# Side-chain replacements in a minibinder against a HEPN family nuclease

The binder covered a mostly helical surface of a HEPN family nuclease from Pseudomonadota, where hydrophobic side chains lie among polar and charged ones. It was 67 residues long and met this surface with its first and third helices. Nothing was measured: all structures and outcomes here came from structure prediction.

Target sequence: MQYASRNEALGFAARTRRNLECIDAAYEAGDAVHPTTQLVVSLLGLVVVPHERNLVKQLGVMSLASLQAGGWPQWTFELQICETLAQLFRHLRNAIAHGRFSFNSDSTDISDVVISVEDYRPGQDAPYWRATISAVDLKDFCLRFIDLVEQTLG

Starting binder sequence: NPIRLVARAFIYMDGPPEDAERAERLLERAERILERRSDFPSRQLLEIARYALRLVRRQLRRWRAAQ

Backbone model:
């Protein structure tokens, strides 16, 4: 039974990589796709992976500073600072659940797009956390996280 | 709005084990909505919802067995 959970997480990570590749290929072929929307959906899926018990312990405590040192793209924080993947992923889940994300452009070319996300304390009208990342960097971030899941579980 | 249903389910998954039943119900609702759609974002979100459902149901079975 435990092996099924590990295999399911690995399969989901591989499928997410495949979906990112399919959207790139469809965009390059001139198909009417919106790659930034697909990136947000991919990100939402990836933030659930650490709910596997052992993965929360292993991945969630990783510092964003150590990931930056390893070449990962960086989020820009404007209010409260995130230090770990667990903190970042919790804010992302909250932001997406409450529809608190926006794009600076309607362009289908991800090189033109910056994604903004905000988190709010309950009952508050102003965010206490805000982050931005370019869509190009978000794609790279997602692919690097997929690699990390595969390295950790493989 | 299925993306918000899925994301709200994940918030309940962050909480205590008894909230996993609420997460399951939200994911099942999202699955029913998404099964009728064929666009790429909806198909990808359906895969996400189904993965999360398997995780939630396994966690619920373990929690109930430990009670």
């Amino acid at each position: 039974m435990q092996y099924a959970s590990r295999n399911e997480a690995l399969g989901f990570a591989a499928r997410t990589r495949r979906n990112l590749e399919c959207i790139d290929a469809a965009y390059e072929a001139g198909d009417a796709v919106h790659p930034t929307t697909q990136l947000v959906v991919s990100l939402l899926g990836l933030v659930v992976v650490p709910h596997e018990r052992n993965l929360v312990k292993q991945l969630g405590v990783m510092s964003l500073a150590s990931l930056q040192a390893g070449g990962w793209p960086q989020w820009t924080f404007e209010l409260q600072i995130c230090e770990t993947l667990a903190q970042l992923f919790r804010h992302l889940r909250n932001a997406i659940a409450h529809g608190r994300f926006s794009f600076n452009s309607d362009s289908t070319d991800i090189s033109d797009v910056v994604i903004s996300v905000e988190d709010y304390r309950p009952g508050q009208d102003a965010p206490y956390w805000r982050a931005t990342i370019s869509a190009v960097d978000l794609k790279d971030f997602c692919l690097r996280f997929i690699d990390l899941v595969e390295q950790t579980l493989g | 709005n299925p993306i918000r249903l899925v994301a709200r389910a994940f918030i309940y998954m962050d909480g205590p084990p008894e909230d996993a039943e609420r997460a399951e119900r939200l994911l099942e609702r999202a699955e029913r909505i998404l099964e009728r759609r064929s666009d790429f974002p909806s198909r990808q979100l359906l895969e996400i919802a189904r993965y999360a459902l398997r995780l939630v149901r396994r966690q619920l079975r373990r929690w109930r067995a430990a009670q």

Every replacement was in the binder. Each mutant was made from, and compared with, the best design up to that point, called the working design.

## E47→M/Y51→D

With E47→M/Y51→D, the predicted hold on the target loosened greatly. Both positions lie in helix 3. E47 had hydrogen-bonded to target N19, whereas methionine only rested against target R15. Y51 had spanned target E8, A9, F12, V48 and V49; aspartate kept only F12 of these and paired with R15. That salt bridge apparently could not offset the lost ring and hydrogen bond.

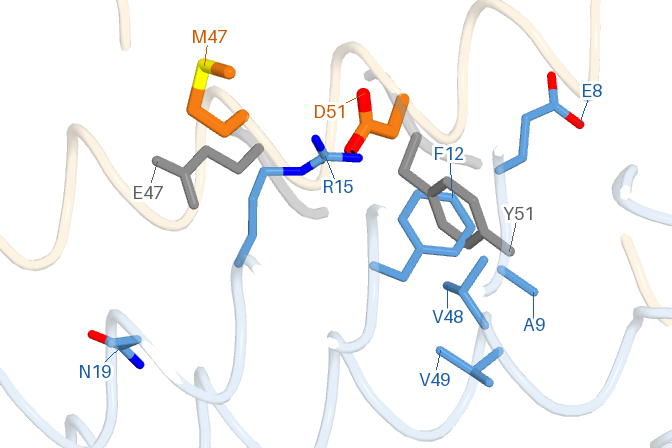
Y51→D and E47→M near target F12, R15, N19 and V49, with old side chains gray, new ones orange and target residues blue. Only one of the repeated predictions is pictured each time, with dashes for its possible hydrogen bonds; the text counts only contacts that most of the models share.

## P41→A/R58→Q

When P41→A/R58→Q was made, binding was expected to be far poorer. At opposite ends of helix 3, P41 had touched target Q38, and R58 had lain against target S5 and paired with E8. Glutamine cannot form that salt bridge, but the mutant could not be placed reliably and neither replacement was isolated.

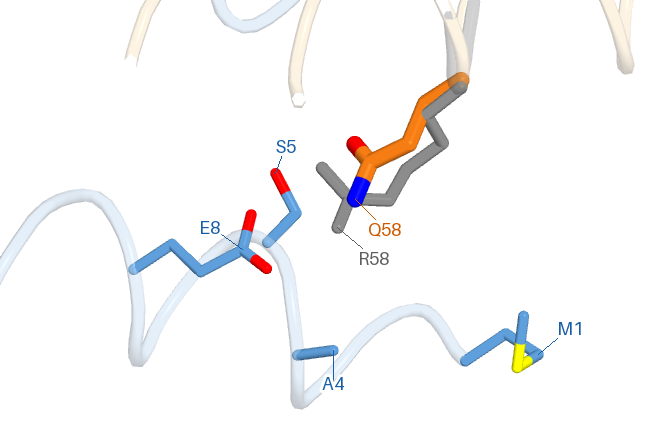
R58→Q near target S5 and E8, with the mutant laid onto the earlier pose.

## F10→E/I11→A/P41→N/L55→M

With F10→E/I11→A/P41→N/L55→M in place, the modelled target was engaged far worse than by the working design. In helix 1, F10 had covered target L44, V48 and R93, and I11 had met N94 and A97. No dependable binding mode emerged. Adding a charge and removing nonpolar bulk there may have mattered, as may the helix 3 changes.

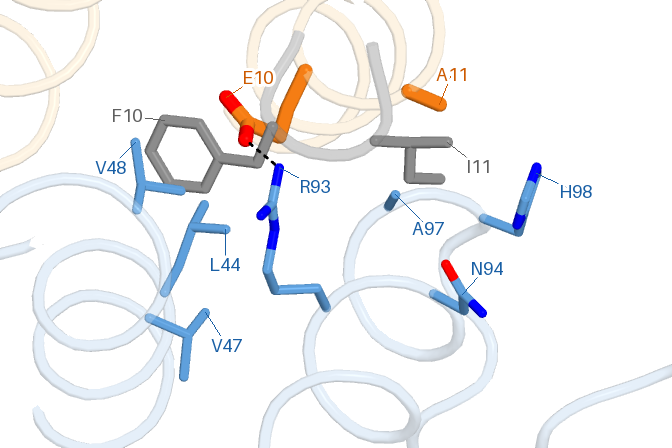
F10→E and I11→A near target L44, V48, R93 and A97.

## M13→I/E47→D/Y51→N/R54→M

With M13→I/E47→D/Y51→N/R54→M, the computed hold weakened sharply, leaving the binder's position uncertain. M13 had rested on target V48 and H51, and R54 had paired with target E8. The mutant removed that positive charge and the ring at 51, and shortened the acid facing target N19, so several causes were plausible.

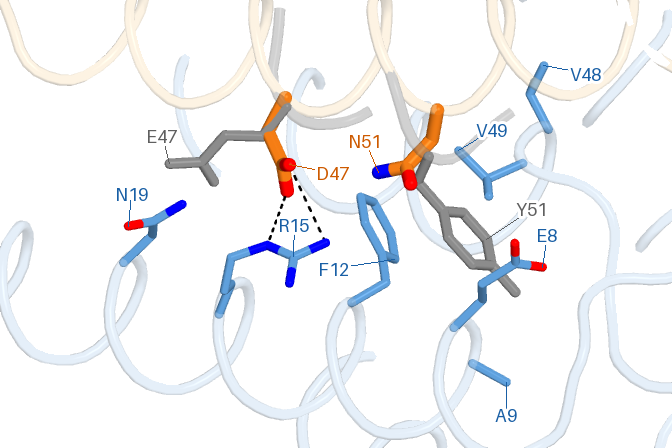
Y51→N and E47→D near target E8, F12, R15 and N19.

## E47→A

When E47→A was made alone, predicted binding was much poorer, and no trustworthy pose remained. Alanine cannot make glutamate's hydrogen bond to target N19. This suggested that the starting design depended on a long polar side chain here, perhaps also on its negative charge near target R15.

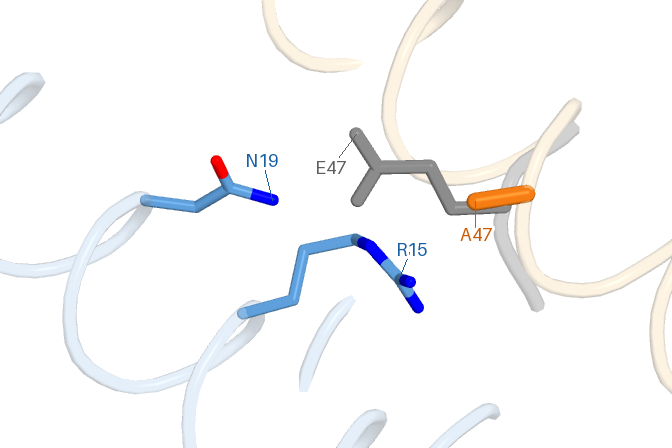
E47→A near target R15 and N19.

## R8→M/L45→F/E47→H/R54→N

With R8→M/L45→F/E47→H/R54→N in place, predicted engagement fell far below that of the working design. R8 had only grazed target A97, and L45 target V41 and L44. No reliable complex was obtained. Replacing the acid at 47 might have sufficed, although R54's salt bridge to target E8 was also removed.

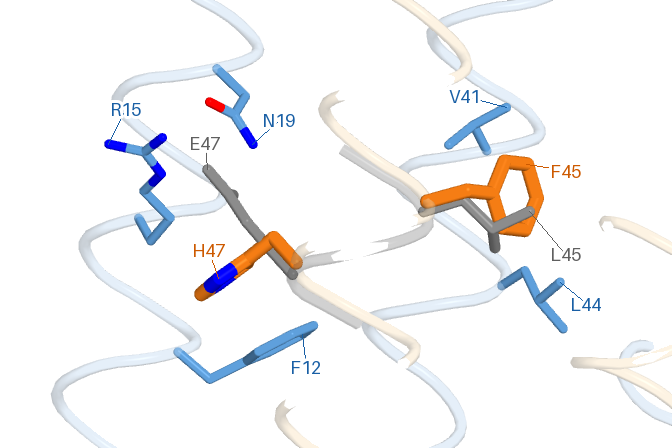
E47→H and L45→F near target R15, N19, V41 and L44.

## R4→T/M13→W

With R4→T/M13→W, the modelled hold loosened. R4, early in helix 1, had hydrogen-bonded to the backbone of target A97 and lain against H98; the shorter threonine scarcely reached A97. Tryptophan kept methionine's contacts with target V48 and H51, but neighbouring binder D14 lost its bonds to target H51 and R93. Either replacement could have been responsible.

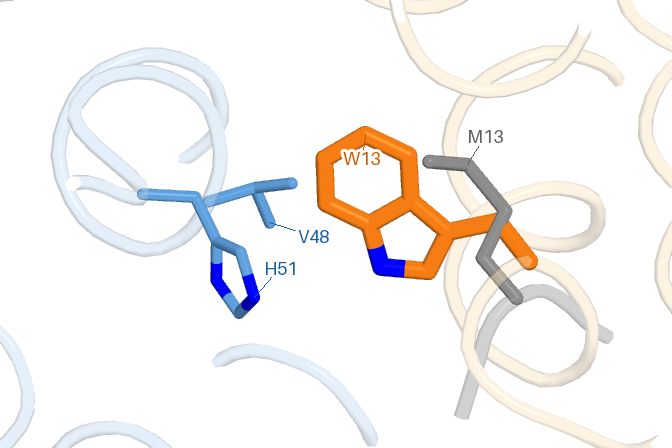
M13→W near target V48 and H51, with the old binder laid onto the new pose.

## I3→V/E47→R

When I3→V/E47→R was made, binding was expected to be far poorer, and the placement was unreliable. I3 had made only glancing contact with target L44 and I96. Arginine at 47 put a positive charge near target R15, making repulsion a plausible but unisolated cause.

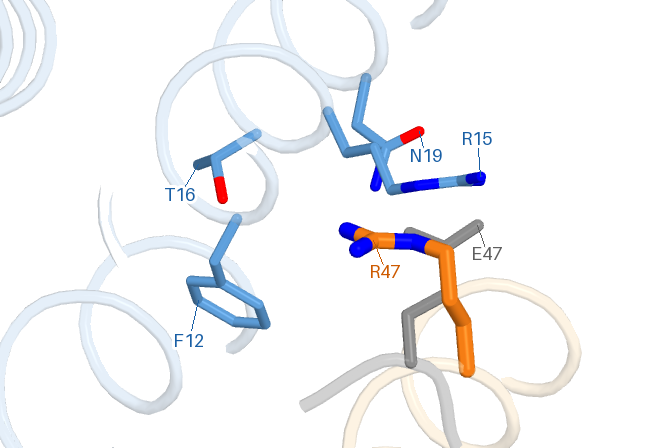
E47→R near target R15 and N19.

## M13→A

With M13→A in place, the target was predicted to be engaged far worse than by the working design. Alanine gave up target V48 and H51 and touched only target M1. Binder F10 also lost target L44, and D14 its hydrogen bond to target H51. Methionine's bulk therefore seemed to help seat helix 1 in this design.

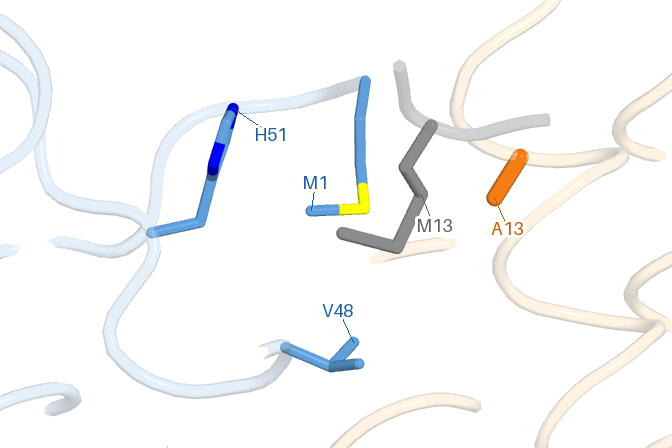
M13→A near target M1, V48 and H51.

## D14→Q

With D14→Q, the computed hold loosened drastically, and the binder had no well-defined position. D14, in helix 1, had hydrogen-bonded to target H51 and formed a salt bridge with R93. Glutamine can hydrogen-bond but is neutral and longer, so charge, and perhaps reach, appeared to matter.

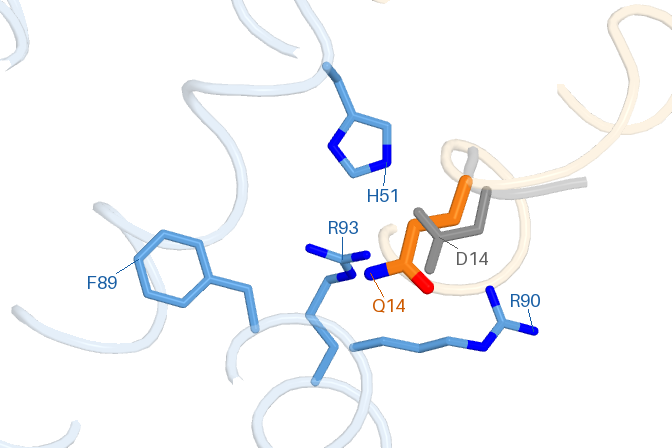
D14→Q near target H51 and R93, with the mutant laid onto the earlier pose.

## L55→I

When L55→I was made, predicted binding was better. Leucine, late in helix 3, had just brushed target V48, H51 and E52, whereas isoleucine settled against E52. Branching closer to the backbone may have improved the fit, though this small contact change explained little. The mutant became the working design.

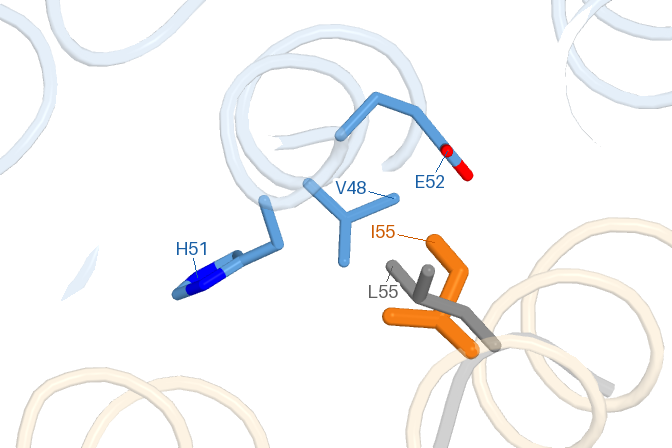
L55→I near target V48, H51 and E52.

## D14→Q/P41→K/E47→S/R58→K

With D14→Q/P41→K/E47→S/R58→K in place, modelled engagement was far worse than with the working design, and no credible pose was found. The acids that had bonded to target R93 and N19 were both removed. Each had been costly to replace singly, so the result said little about the lysines.

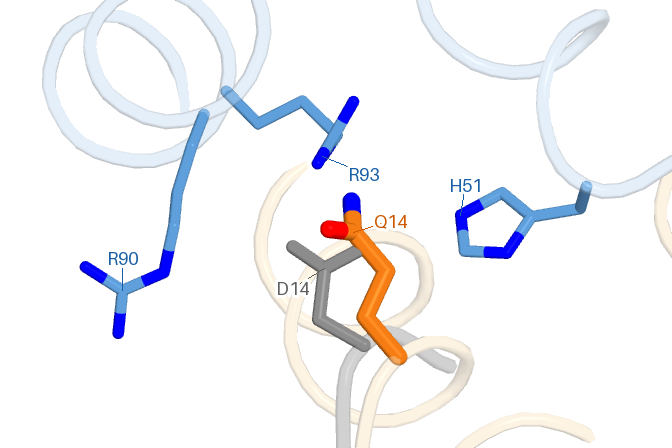
D14→Q near target H51 and R93, with the mutant laid onto the earlier pose.

## Q44→D

With Q44→D, the predicted hold slackened greatly. Q44, in helix 3, had lain against target N19 and V41 and hydrogen-bonded to S42. Aspartate kept the packing but bonded to N19 and Q38 instead, while binder F10, M13 and Y51 each lost a contact. The shorter, charged side chain may have shifted the binder by changing partners.

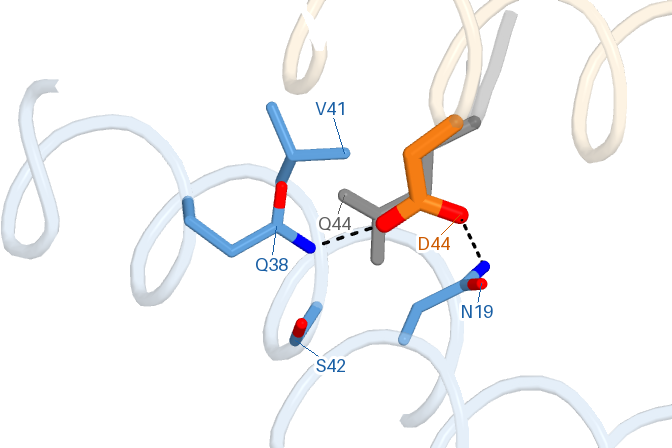
Q44→D near target N19, Q38, V41 and S42.

## F10→M/P17→D/F40→P/I48→V

When F10→M/P17→D/F40→P/I48→V was made, binding was expected to be better. Methionine kept phenylalanine's contacts with target L44, V48 and R93, and position 17, in helix 2, still had no steady partner. F40 had covered target N19, C22, I23 and Q38, whereas proline only skimmed V33 and Q38. Valine at 48 kept target F12 and G45 but lost V41.

Binder P41 gained target H34 and T37, and A7 gained L44, although some contacts, including E47's bond to target N19, lapsed. Smaller side chains may have let the helices reseat, but no replacement could be credited alone. All four were carried forward.

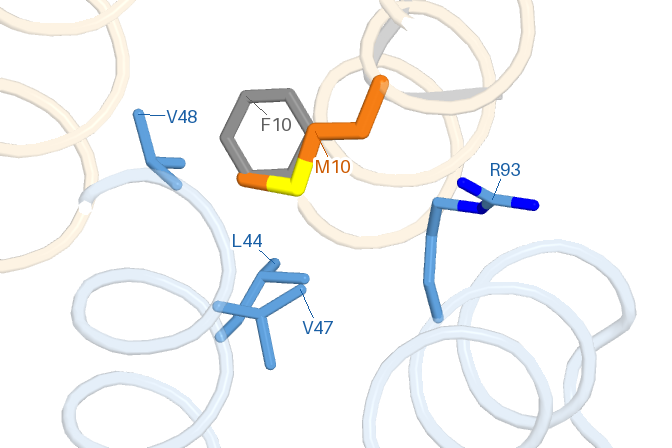
F10→M near target L44, V48 and R93.

## Y51→F/Q59→F

With Y51→F/Q59→F in place, the target was predicted to be engaged better than by the working design. Without its hydroxyl, the ring at 51 lost a hydrogen bond to target E52 and contacts with E8, A9 and V48, and lay on G11, F12 and V49. Q59 had lacked a steady partner, whereas phenylalanine rested on target Q2.

Binder M13 and D14 left target H51, M13's backbone bonded to target Q2, and I3 gained target L44 and I96. Engaging the target's N-terminus may have helped, but the replacements were not separated. Both entered the working design.

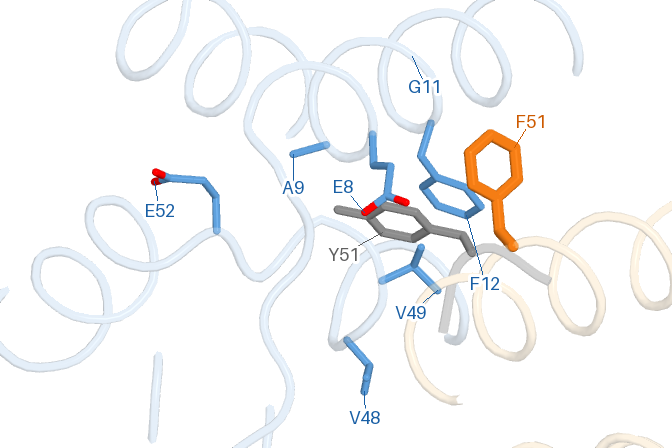
Y51→F near target G11, F12, V49 and E52.

## P41→G/Q44→N

With P41→G/Q44→N, the modelled hold loosened greatly. Proline had fitted against target H34, T37 and Q38, while glycine hardly touched I23 and Q38. Glutamine had hydrogen-bonded to target Q38 and S42; asparagine, like aspartate earlier, bonded to N19 and Q38. Both shorter residues lost S42, suggesting that reach mattered, though the missing proline may have contributed here.

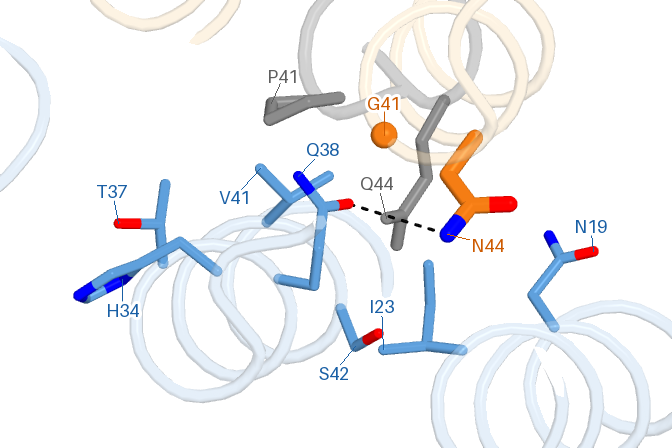
Q44→N and P41→G near target N19, H34, Q38 and S42.

## R8→G/M10→E/D17→R/F59→L

When R8→G/M10→E/D17→R/F59→L was made, computed binding was far poorer. Glycine nearly lost arginine's contact with target A97, R17 found no steady partner, and leucine at 59 moved from target Q2 to M1 and Y3. Glutamate kept methionine's neighbours but placed a charge against target L44 and V48. That mismatch, or glycine's destabilizing effect on a helix, might explain the decline.

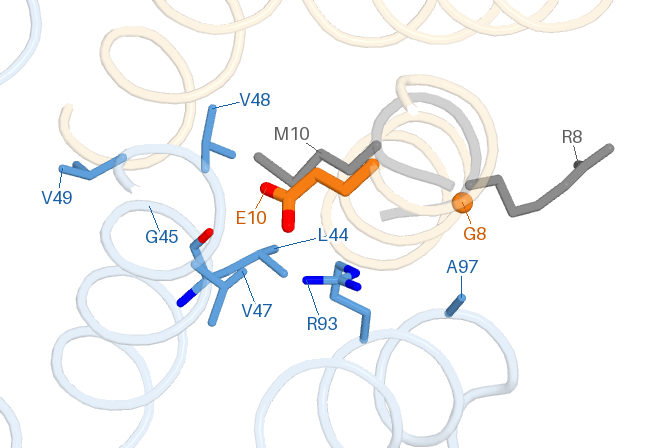
M10→E and R8→G near target L44, V48, R93 and A97.

## A7→D/Y12→W/P40→Q/I55→L

With A7→D/Y12→W/P40→Q/I55→L in place, predicted engagement was far worse than with the working design, and the pose was unresolved. A7 had nestled among target L44, I96 and A97, a poor setting for a charge. Y12 had only grazed target Q2, P40 had met V33, and I55 now lay on Q2, A4 and V49. The aspartate and the reversal of L55→I were both plausible causes.

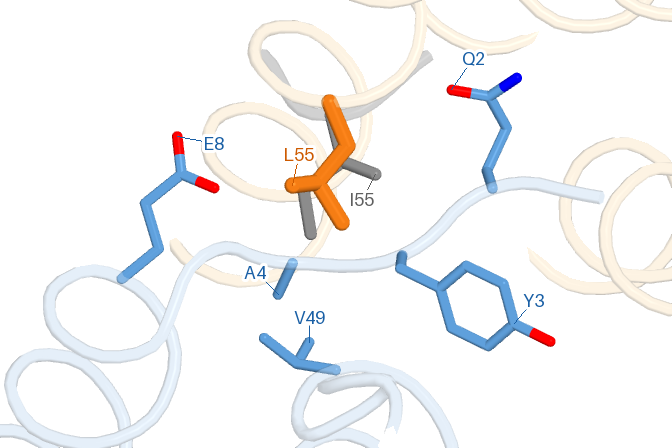
I55→L near target Q2, A4 and V49.

## P41→Q/E47→R

With P41→Q/E47→R, the computed hold weakened sharply. Glutamine kept target T37 and Q38 but lost H34. In the working design, E47 had paired with target R15 and again hydrogen-bonded to N19; arginine made neither bond. Charge reversal probably contributed, although it was never tested alone.

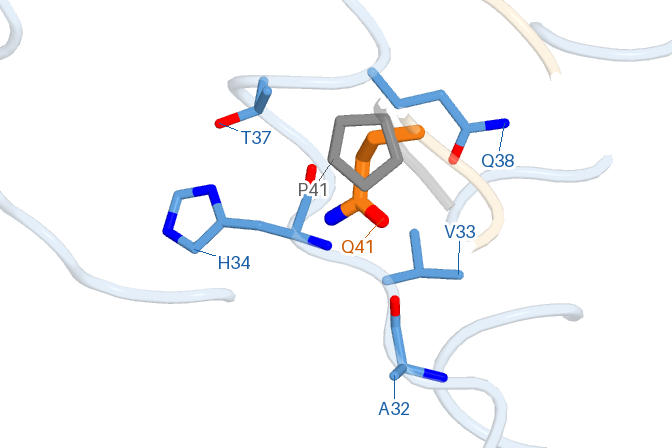
P41→Q near target H34, T37 and Q38.

## The final design

The best design overall carried F10→M/P17→D/F40→P/I48→V/Y51→F/L55→I/Q59→F. It was predicted to bind far better than the starting design, with a confidently modelled interface.

Final binder sequence: NPIRLVARAMIYMDGPDEDAERAERLLERAERILERRSDPPSRQLLEVARFALRIVRRFLRRWRAAQ

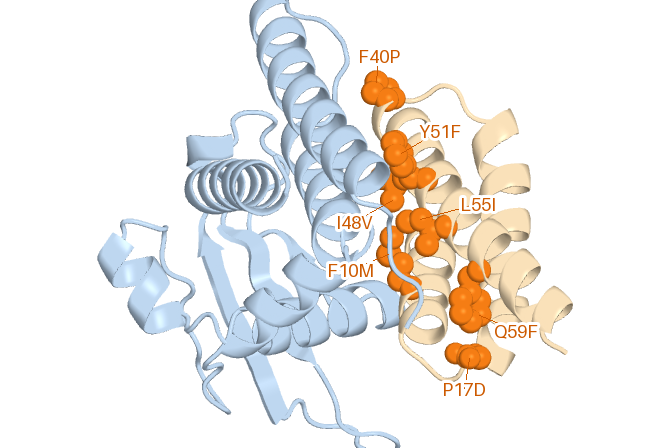
The final complex, with the target pale blue, the binder pale orange and side chains that differ from the start as orange spheres.

## What the predictions favored for this target

The predictions favored a nonpolar centre. In binder helix 1, I3, a small A7 and M10 covered target L44 and its neighbours. In helix 3, V48 and an aromatic ring at 51 met target F12. Binder M13, I55 and F59 gathered at the target's N-terminus; single replacements, made before those contacts formed, supported methionine over alanine at 13 and isoleucine over leucine at 55.

Around this centre, the models favored acids at binder 14 and 47, facing target R93 and R15/N19, and a glutamine at 44 long enough to reach target S42. Binder R4 bonded to the backbone of target A97, R58 paired with target E8, and P41 fitted against target H34, T37 and Q38, though these three were never replaced alone.

The predictions most clearly argued against D14→Q, E47→A, M13→A and Q44→D. Mutants with acids at binder 7 or 10, small polar residues at 51, arginine at 47 or any replacement of P41 also fared poorly, but always alongside other changes.